The target was an IrrE N-terminal-like domain-containing protein from a Vulcanimicrobiota bacterium, possibly a single domain of it.

Target sequence: MNLRRAFEMAREFSVRIEHADLGTWGAHELRSEYDPSGPVIRVNQRVIESLRANEAAQFISMAVGHELYHHLEHRGDVDRVADRKARERAADAFALELLNQCHFERNEVEPRSWLTEKGF

The binder was an 89-residue helical miniprotein.

Starting sequence: MSEAERRERVRRLTRLGVAALEEFSRKNGVPIDPEGIVRQFVAQIDAPDPDPAVFEARKDALAERLGEELFDELERAGHRALREFLASQ

In silico complex, binder last:
């Protein structure tokens, strides 16, 4: 798993990352949020604190990747999917692609992925 | 936490949520019921056995009525109110 790729990409796009208590709203805890006015990604500290360290690292990486998709959407780099649930699934898929990116040595062929094909 | 303390927390959260949604409604010229909306979501906070499907269905209904862009803005307004509430604890 590549736990660093989402953070590297956020840095490349100058998106700040914060841990903050986002509480709960209704039946679900908010995992994270994207605020285009920063731009800033906030990951819910309440959820981070409930997890073991290795689980927390994976959670943060997934949350950052998910919200980074919304940043790319806001920039117009990715087309906005009209259906809200499909859009959230696309954000999760993007985060998984980042998490599953392999670090390849120079002499190895890097597998083509949706992210690579889109120039990310 | 006592029952009285919980009720006061709910009141404070409701006031912040209503204020945020009133501003949203005024800014966008959209007729909504801020108190009704906020109370629906705040009731889930106190529910002994919250149902995620009910929460999502309420969001879907708002998104259908407002359109996706206005719903995103409304949701950001609600999240901001919750952050202000948590900061005041």

The target's site included a loop (D21, L22, G23, W25, G26, A27, H28, L30), strand residues (E33, Y34, D35, R42), P36 and R80 in other loops, and helical R84 and R87. Every structure and binding effect here was computed, and none was measured. Each variant was made from, and compared with, the parent sequence, the best design up to that point. Initially the parent had no reliable placement on the target.

## Variant 1

L13->I/P50->H changed the binder's helix 1 and a loop, neither with known contacts. Predicted recognition of the target was poorer than in the parent sequence. The variant also lacked a reliable placement, so contacts offered no explanation.

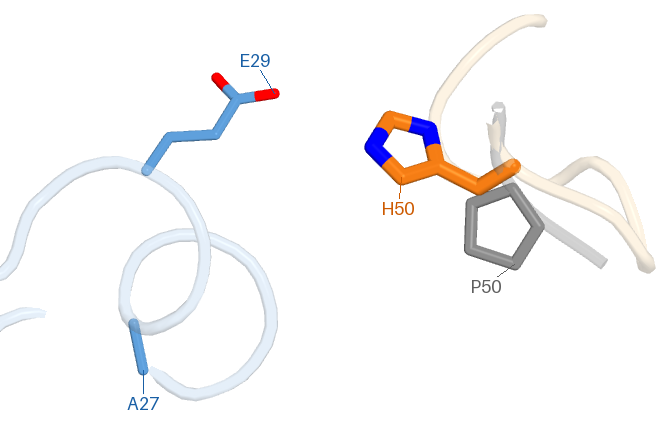
P50->H near target A27 and E29, with the old side chain gray, the new one orange and target residues blue. Dashes in these pictures mark polar contacts in a single prediction; a bond that most other predictions lack is treated as absent in the text.

## Variant 2

K59->L removed a positive charge from helix 3, where no partner could yet be assigned. The swap was predicted to weaken binding. No credible complex emerged to show why.

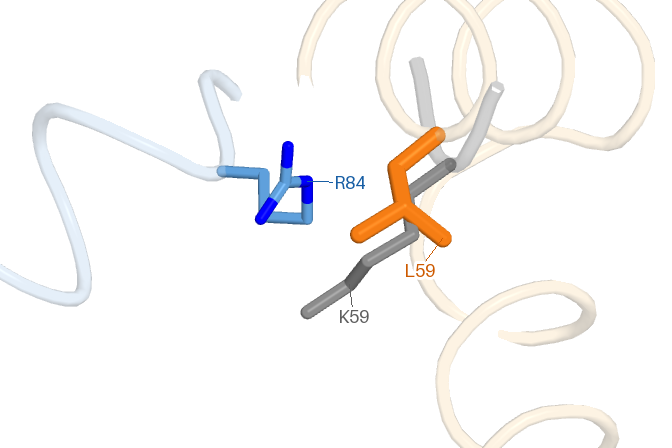
K59->L near target R84.

## Variant 3

A63->G/R83->Y altered helices 3 and 4, at residues without established contacts. Predicted affinity stood below the parent's, and placement remained uncertain. Glycine may have destabilized its helix, but neither swap was isolated.

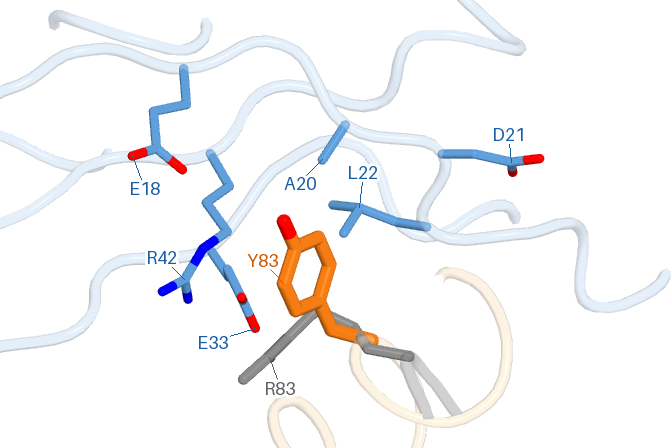
R83->Y near target D21, L22, E33 and R42.

## Variant 4

L86->Q put a polar amide in place of a helix 4 leucine with no assigned partner. Binding was likely to be poorer. Without a dependable model of the complex, the cause stayed open.

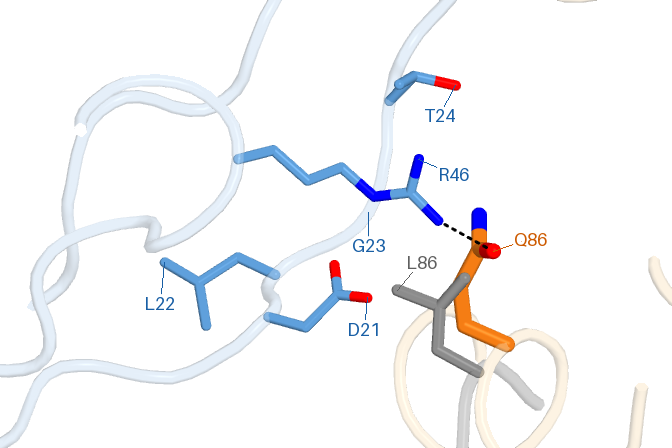
L86->Q near target D21, L22 and G23.

## Variant 5

K59->Y/D72->Y made aromatics of charged residues in helices 3 and 4, whose contacts were unknown. The modelled interaction suffered. The binder still found no definite position, leaving the loss unexplained.

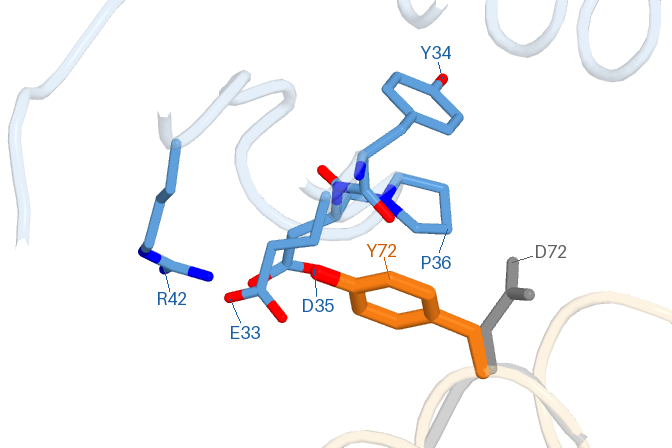
D72->Y near target Y34, D35 and P36, with the old binder superimposed on the new pose.

## Variant 6

H79->K/L86->V changed two helix 4 residues with no established partners. The binder was expected to bind far better, and this became the parent sequence. It now had a defined position, with K79 against target W25 and L30, and V86 against target D21. Lysine's long hydrocarbon stem and valine's compact shape may have suited this loop, though neither could be credited alone.

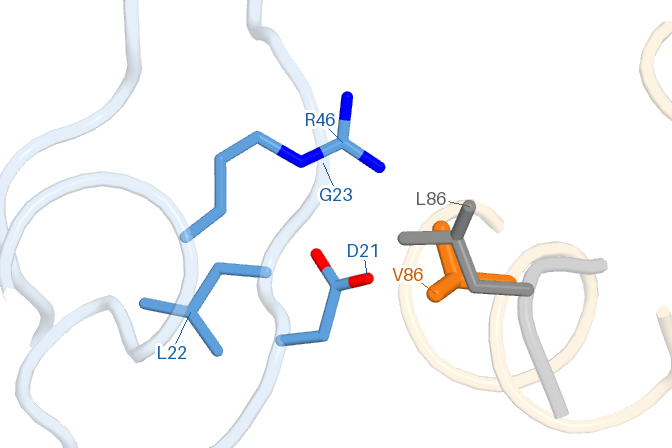
L86->V near target D21, L22 and G23.

## Variant 7

Q44->N shortened a helix 2 side chain that rested on target G26. Predicted recognition was far poorer than in the parent, and reliable placement was lost. Since the amide was retained, the missing methylene suggested that reach toward the loop mattered.

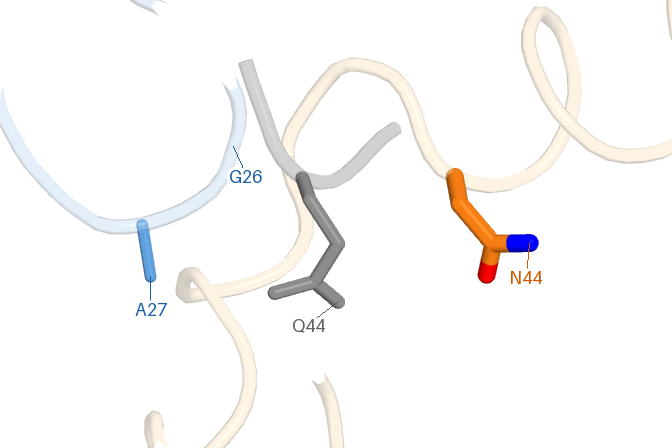
Q44->N near target G26 and A27, with the variant superimposed on the earlier pose.

## Variant 8

P50->Y/D51->L replaced binder loop residues: P50 lay against target A27, which D51 only grazed. The swaps were predicted to weaken binding. Y50 just brushed target G26, L51 found no lasting partner, and binder P52 and K79 left target A27 and L30, respectively. Losing rigid proline may have reshaped the binder's loop, though L51 could also have contributed.

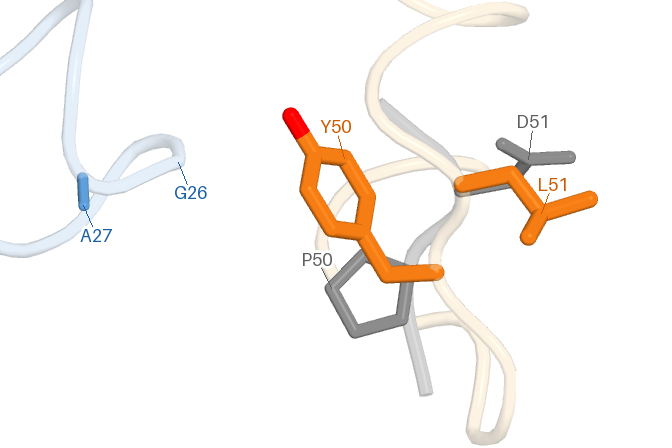
P50->Y/D51->L near target G26 and A27.

## Variant 9

D60->E lengthened a helix 3 acid that formed salt bridges with target R84 and K85. Computed affinity fell below the parent's. E60 held only K85, and binder K59 also lost its packing against R84. The charge was unchanged, so the shorter aspartate probably positioned it better.

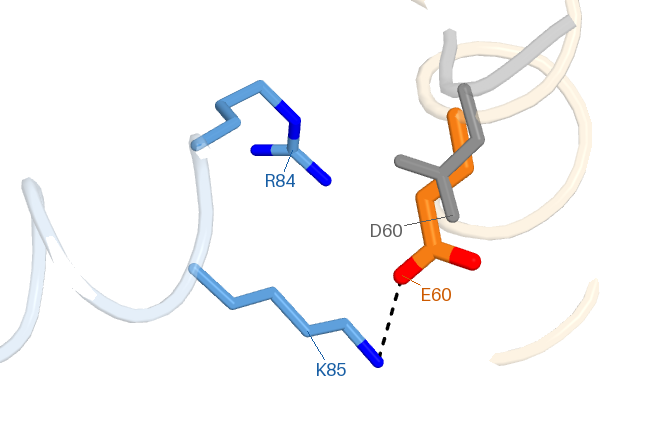
D60->E near target R84 and K85.

## Variant 10

Q44->W put a large aromatic ring where glutamine had touched target G26. Binding was likely to be far better, and the swap was carried forward. W44 lay against target A27 and H28, while binder L13, F41 and E68 gained packing with target W25, H28 and R80, respectively. Binder P52 lost target A27, K79 lost L30, and D72 lost its salt bridge to R87. The broad indole probably seated the binder more snugly against the loop, consistent with the short asparagine's poor showing.

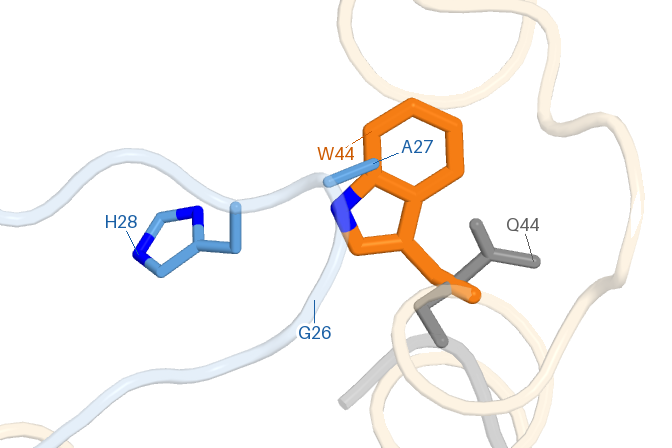
Q44->W near target G26, A27 and H28.

## Variant 11

In I45->E/E56->R, the helix 2 isoleucine had packed against target W25, and the helix 3 glutamate had made a salt bridge and a backbone hydrogen bond with target R84. The modelled interaction suffered greatly, and the binder shifted. E45 skimmed target R46, R56 paired with target E29, and binder L82 met target G23, but binder L13, F41 and W44 lost packing on the loop. Either a charge beside W25 or a cation facing R84 could have displaced the binder.

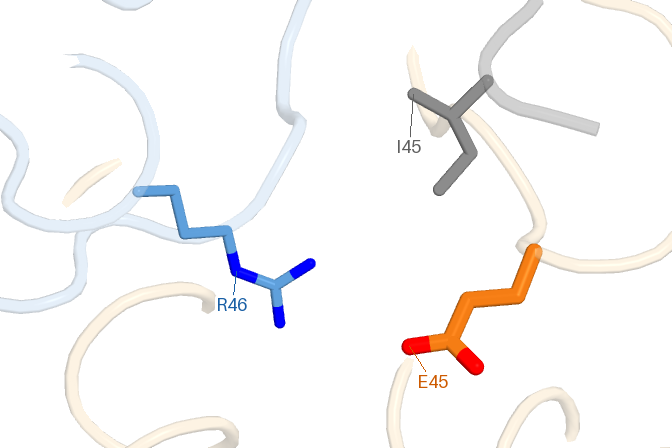
I45->E near target R46, with the old binder superimposed on the new pose.

## Variant 12

D60->R/R83->S changed an acid paired with target R84 and an arginine that bridged to target E33 and lay against L22 and the like-charged R42. The binder was expected to bind far worse, and could no longer be placed reliably. R60 may have repelled R84, while serine lacked arginine's reach and charge.

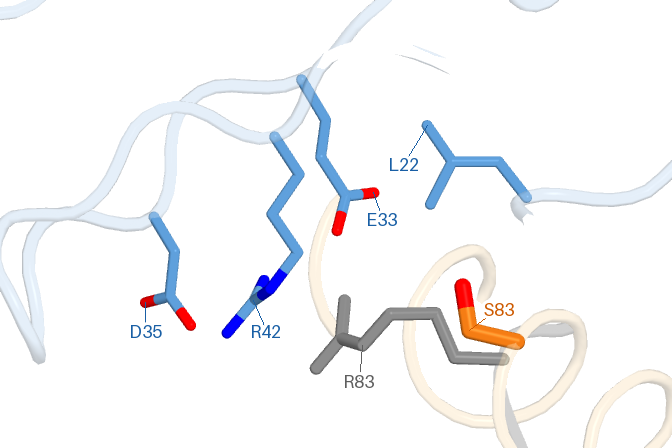
R83->S near target L22, E33 and R42, with the variant superimposed on the earlier pose.

## Variant 13

E56->P replaced the helix 3 glutamate that held target R84 by a salt bridge and a backbone hydrogen bond. Predicted recognition was far poorer, with no trustworthy complex. Proline removed the charge and may also have distorted the helix.

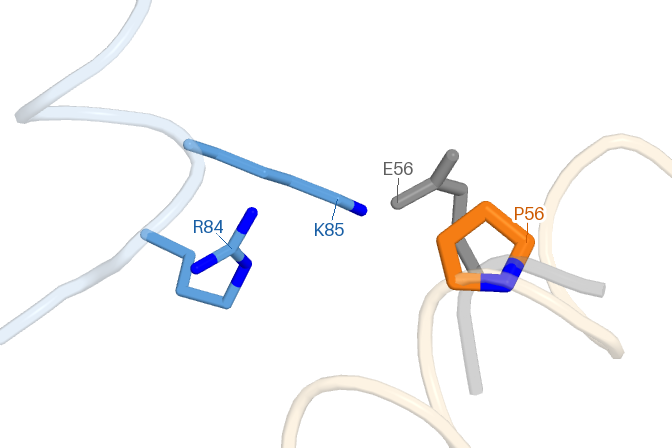
E56->P near target R84 and K85.

## Variant 14

D72->R reversed the charge of a helix 4 residue paired with target R80. The swap was predicted to weaken binding sharply, and the binder's position became uncertain. Repulsion from this arginine-rich patch was the likely cause.

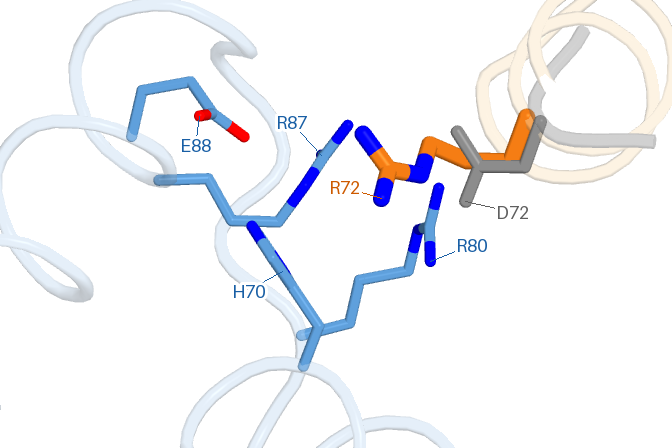
D72->R near target R80 and R87.

## Variant 15

F41->M/R83->Q replaced a helix 2 ring lying against target W25 and H28, and the arginine contacting target L22, E33 and R42. Predicted affinity stood far below the parent's, with no reliable placement. Methionine lacked a flat aromatic face and glutamine could not form a salt bridge, so either might have been responsible.

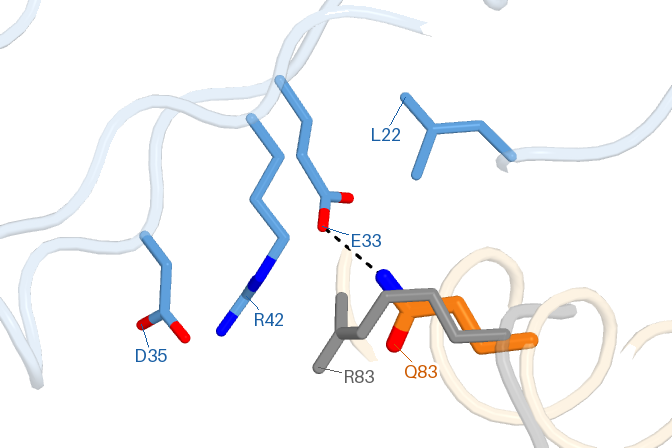
R83->Q near target L22, E33 and R42.

## Variant 16

V86->Q replaced the valine nestled against target D21 and W25. Binding was likely to be far poorer, and no convincing complex remained. Glutamine had also ranked below leucine here, suggesting that the position preferred a nonpolar side chain.

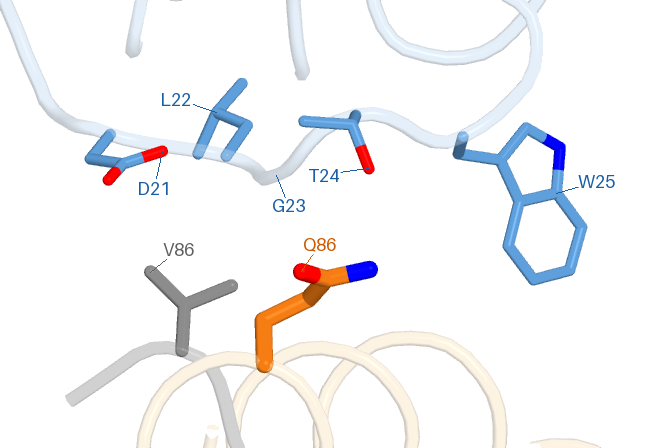
V86->Q near target D21 and W25.

## Variant 17

I45->A/D72->L trimmed the isoleucine on target W25 and neutralized the acid paired with target R80. The modelled interaction suffered badly. A45 and L72 merely grazed target G26 and R80, respectively. Binder F41 lost target H28, W44 lost A27, and E68 lost its salt bridge to R80. Reduced bulk and charge probably loosened both patches, in unknown proportions.

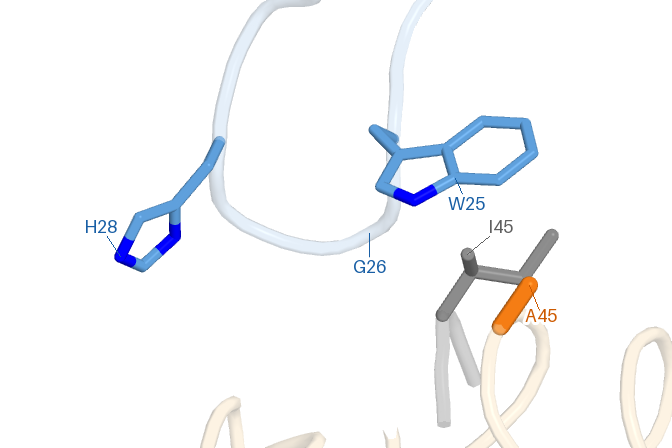
I45->A near target W25, G26 and H28.

## Variant 18

V54->A/E68->D shortened a helix 3 valine with no persistent contact and a helix 4 acid that packed against target R80 and bridged to R80 and R87. The binder was expected to bind better, and this became the parent sequence. A54 likewise had no steady partner and D68 kept the same ones, so the contacts did not explain the gain.

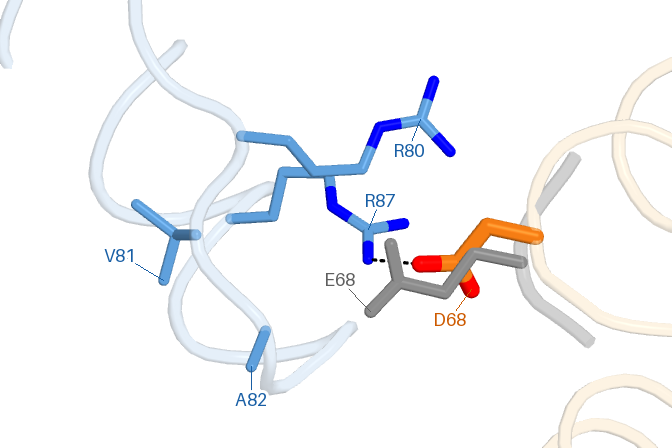
E68->D near target R80 and R87.

## Variant 19

D68->E/L82->I restored glutamate at the position bridging target R80 and R87, and changed a helix 4 leucine lying against target W25. Predicted recognition was far poorer, so the parent stayed. E68 held only R87, and I82 still touched W25. Binder F55 replaced F41 on target H28, and V86 left W25. Glutamate had reached both arginines before, so isoleucine's branching may have disturbed the fit, though that swap was not isolated.

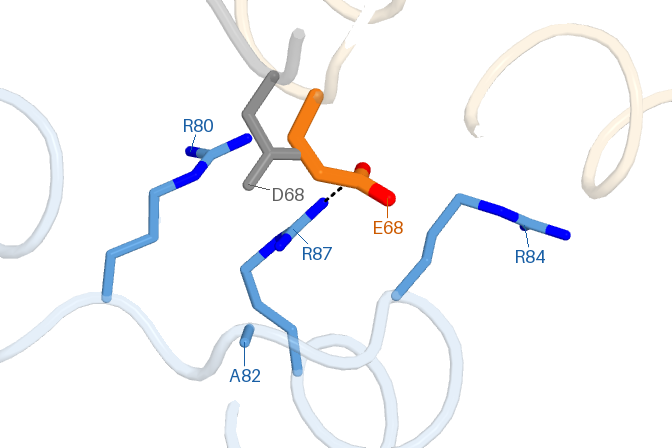
D68->E near target R80, R84 and R87.

## The resulting design

The best design was variant 18, carrying Q44->W/V54->A/E68->D/H79->K/L86->V. It had a confidently modelled interface and was predicted to bind far better than the start.

Final sequence: MSEAERRERVRRLTRLGVAALEEFSRKNGVPIDPEGIVRQFVAWIDAPDPDPAAFEARKDALAERLGDELFDELERAGKRALREFVASQ

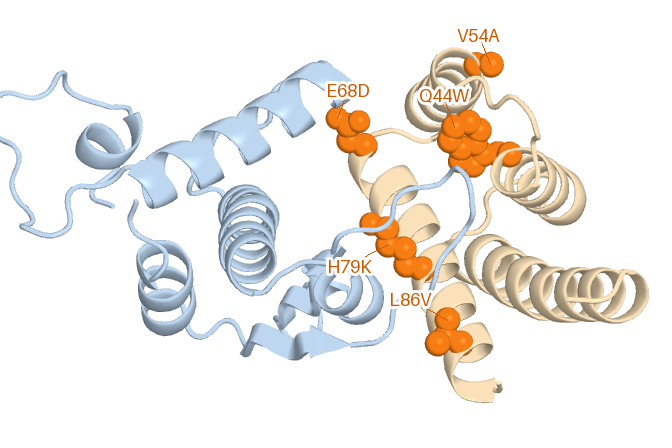
The final complex, with the target pale blue, the binder pale orange and side chains that differ from the start as orange spheres.

The predictions favored nonpolar cover for the target's loop. Binder L13, I45, L82, F85 and V86 gathered around target W25, while binder F41, W44 and P50 covered target A27 and H28. Single swaps supported a large aromatic at binder position 44 and a nonpolar residue at 86.

They also favored acids facing the target's arginines: binder E56 and D60 for R84, D68 for R80 and R87, and D72 for R80. Length mattered at 60, where aspartate outranked glutamate. Binder K59 and F71 added packing against target R84, and binder R76 against target P36. Binder R83, paired with target E33, appeared worth keeping, although it was only ever changed alongside another residue.

The predictions disfavored polar or undersized replacements around target W25, a shorter amide at binder position 44, proline at 56, and removing or reversing the negative charges that faced the target's arginines.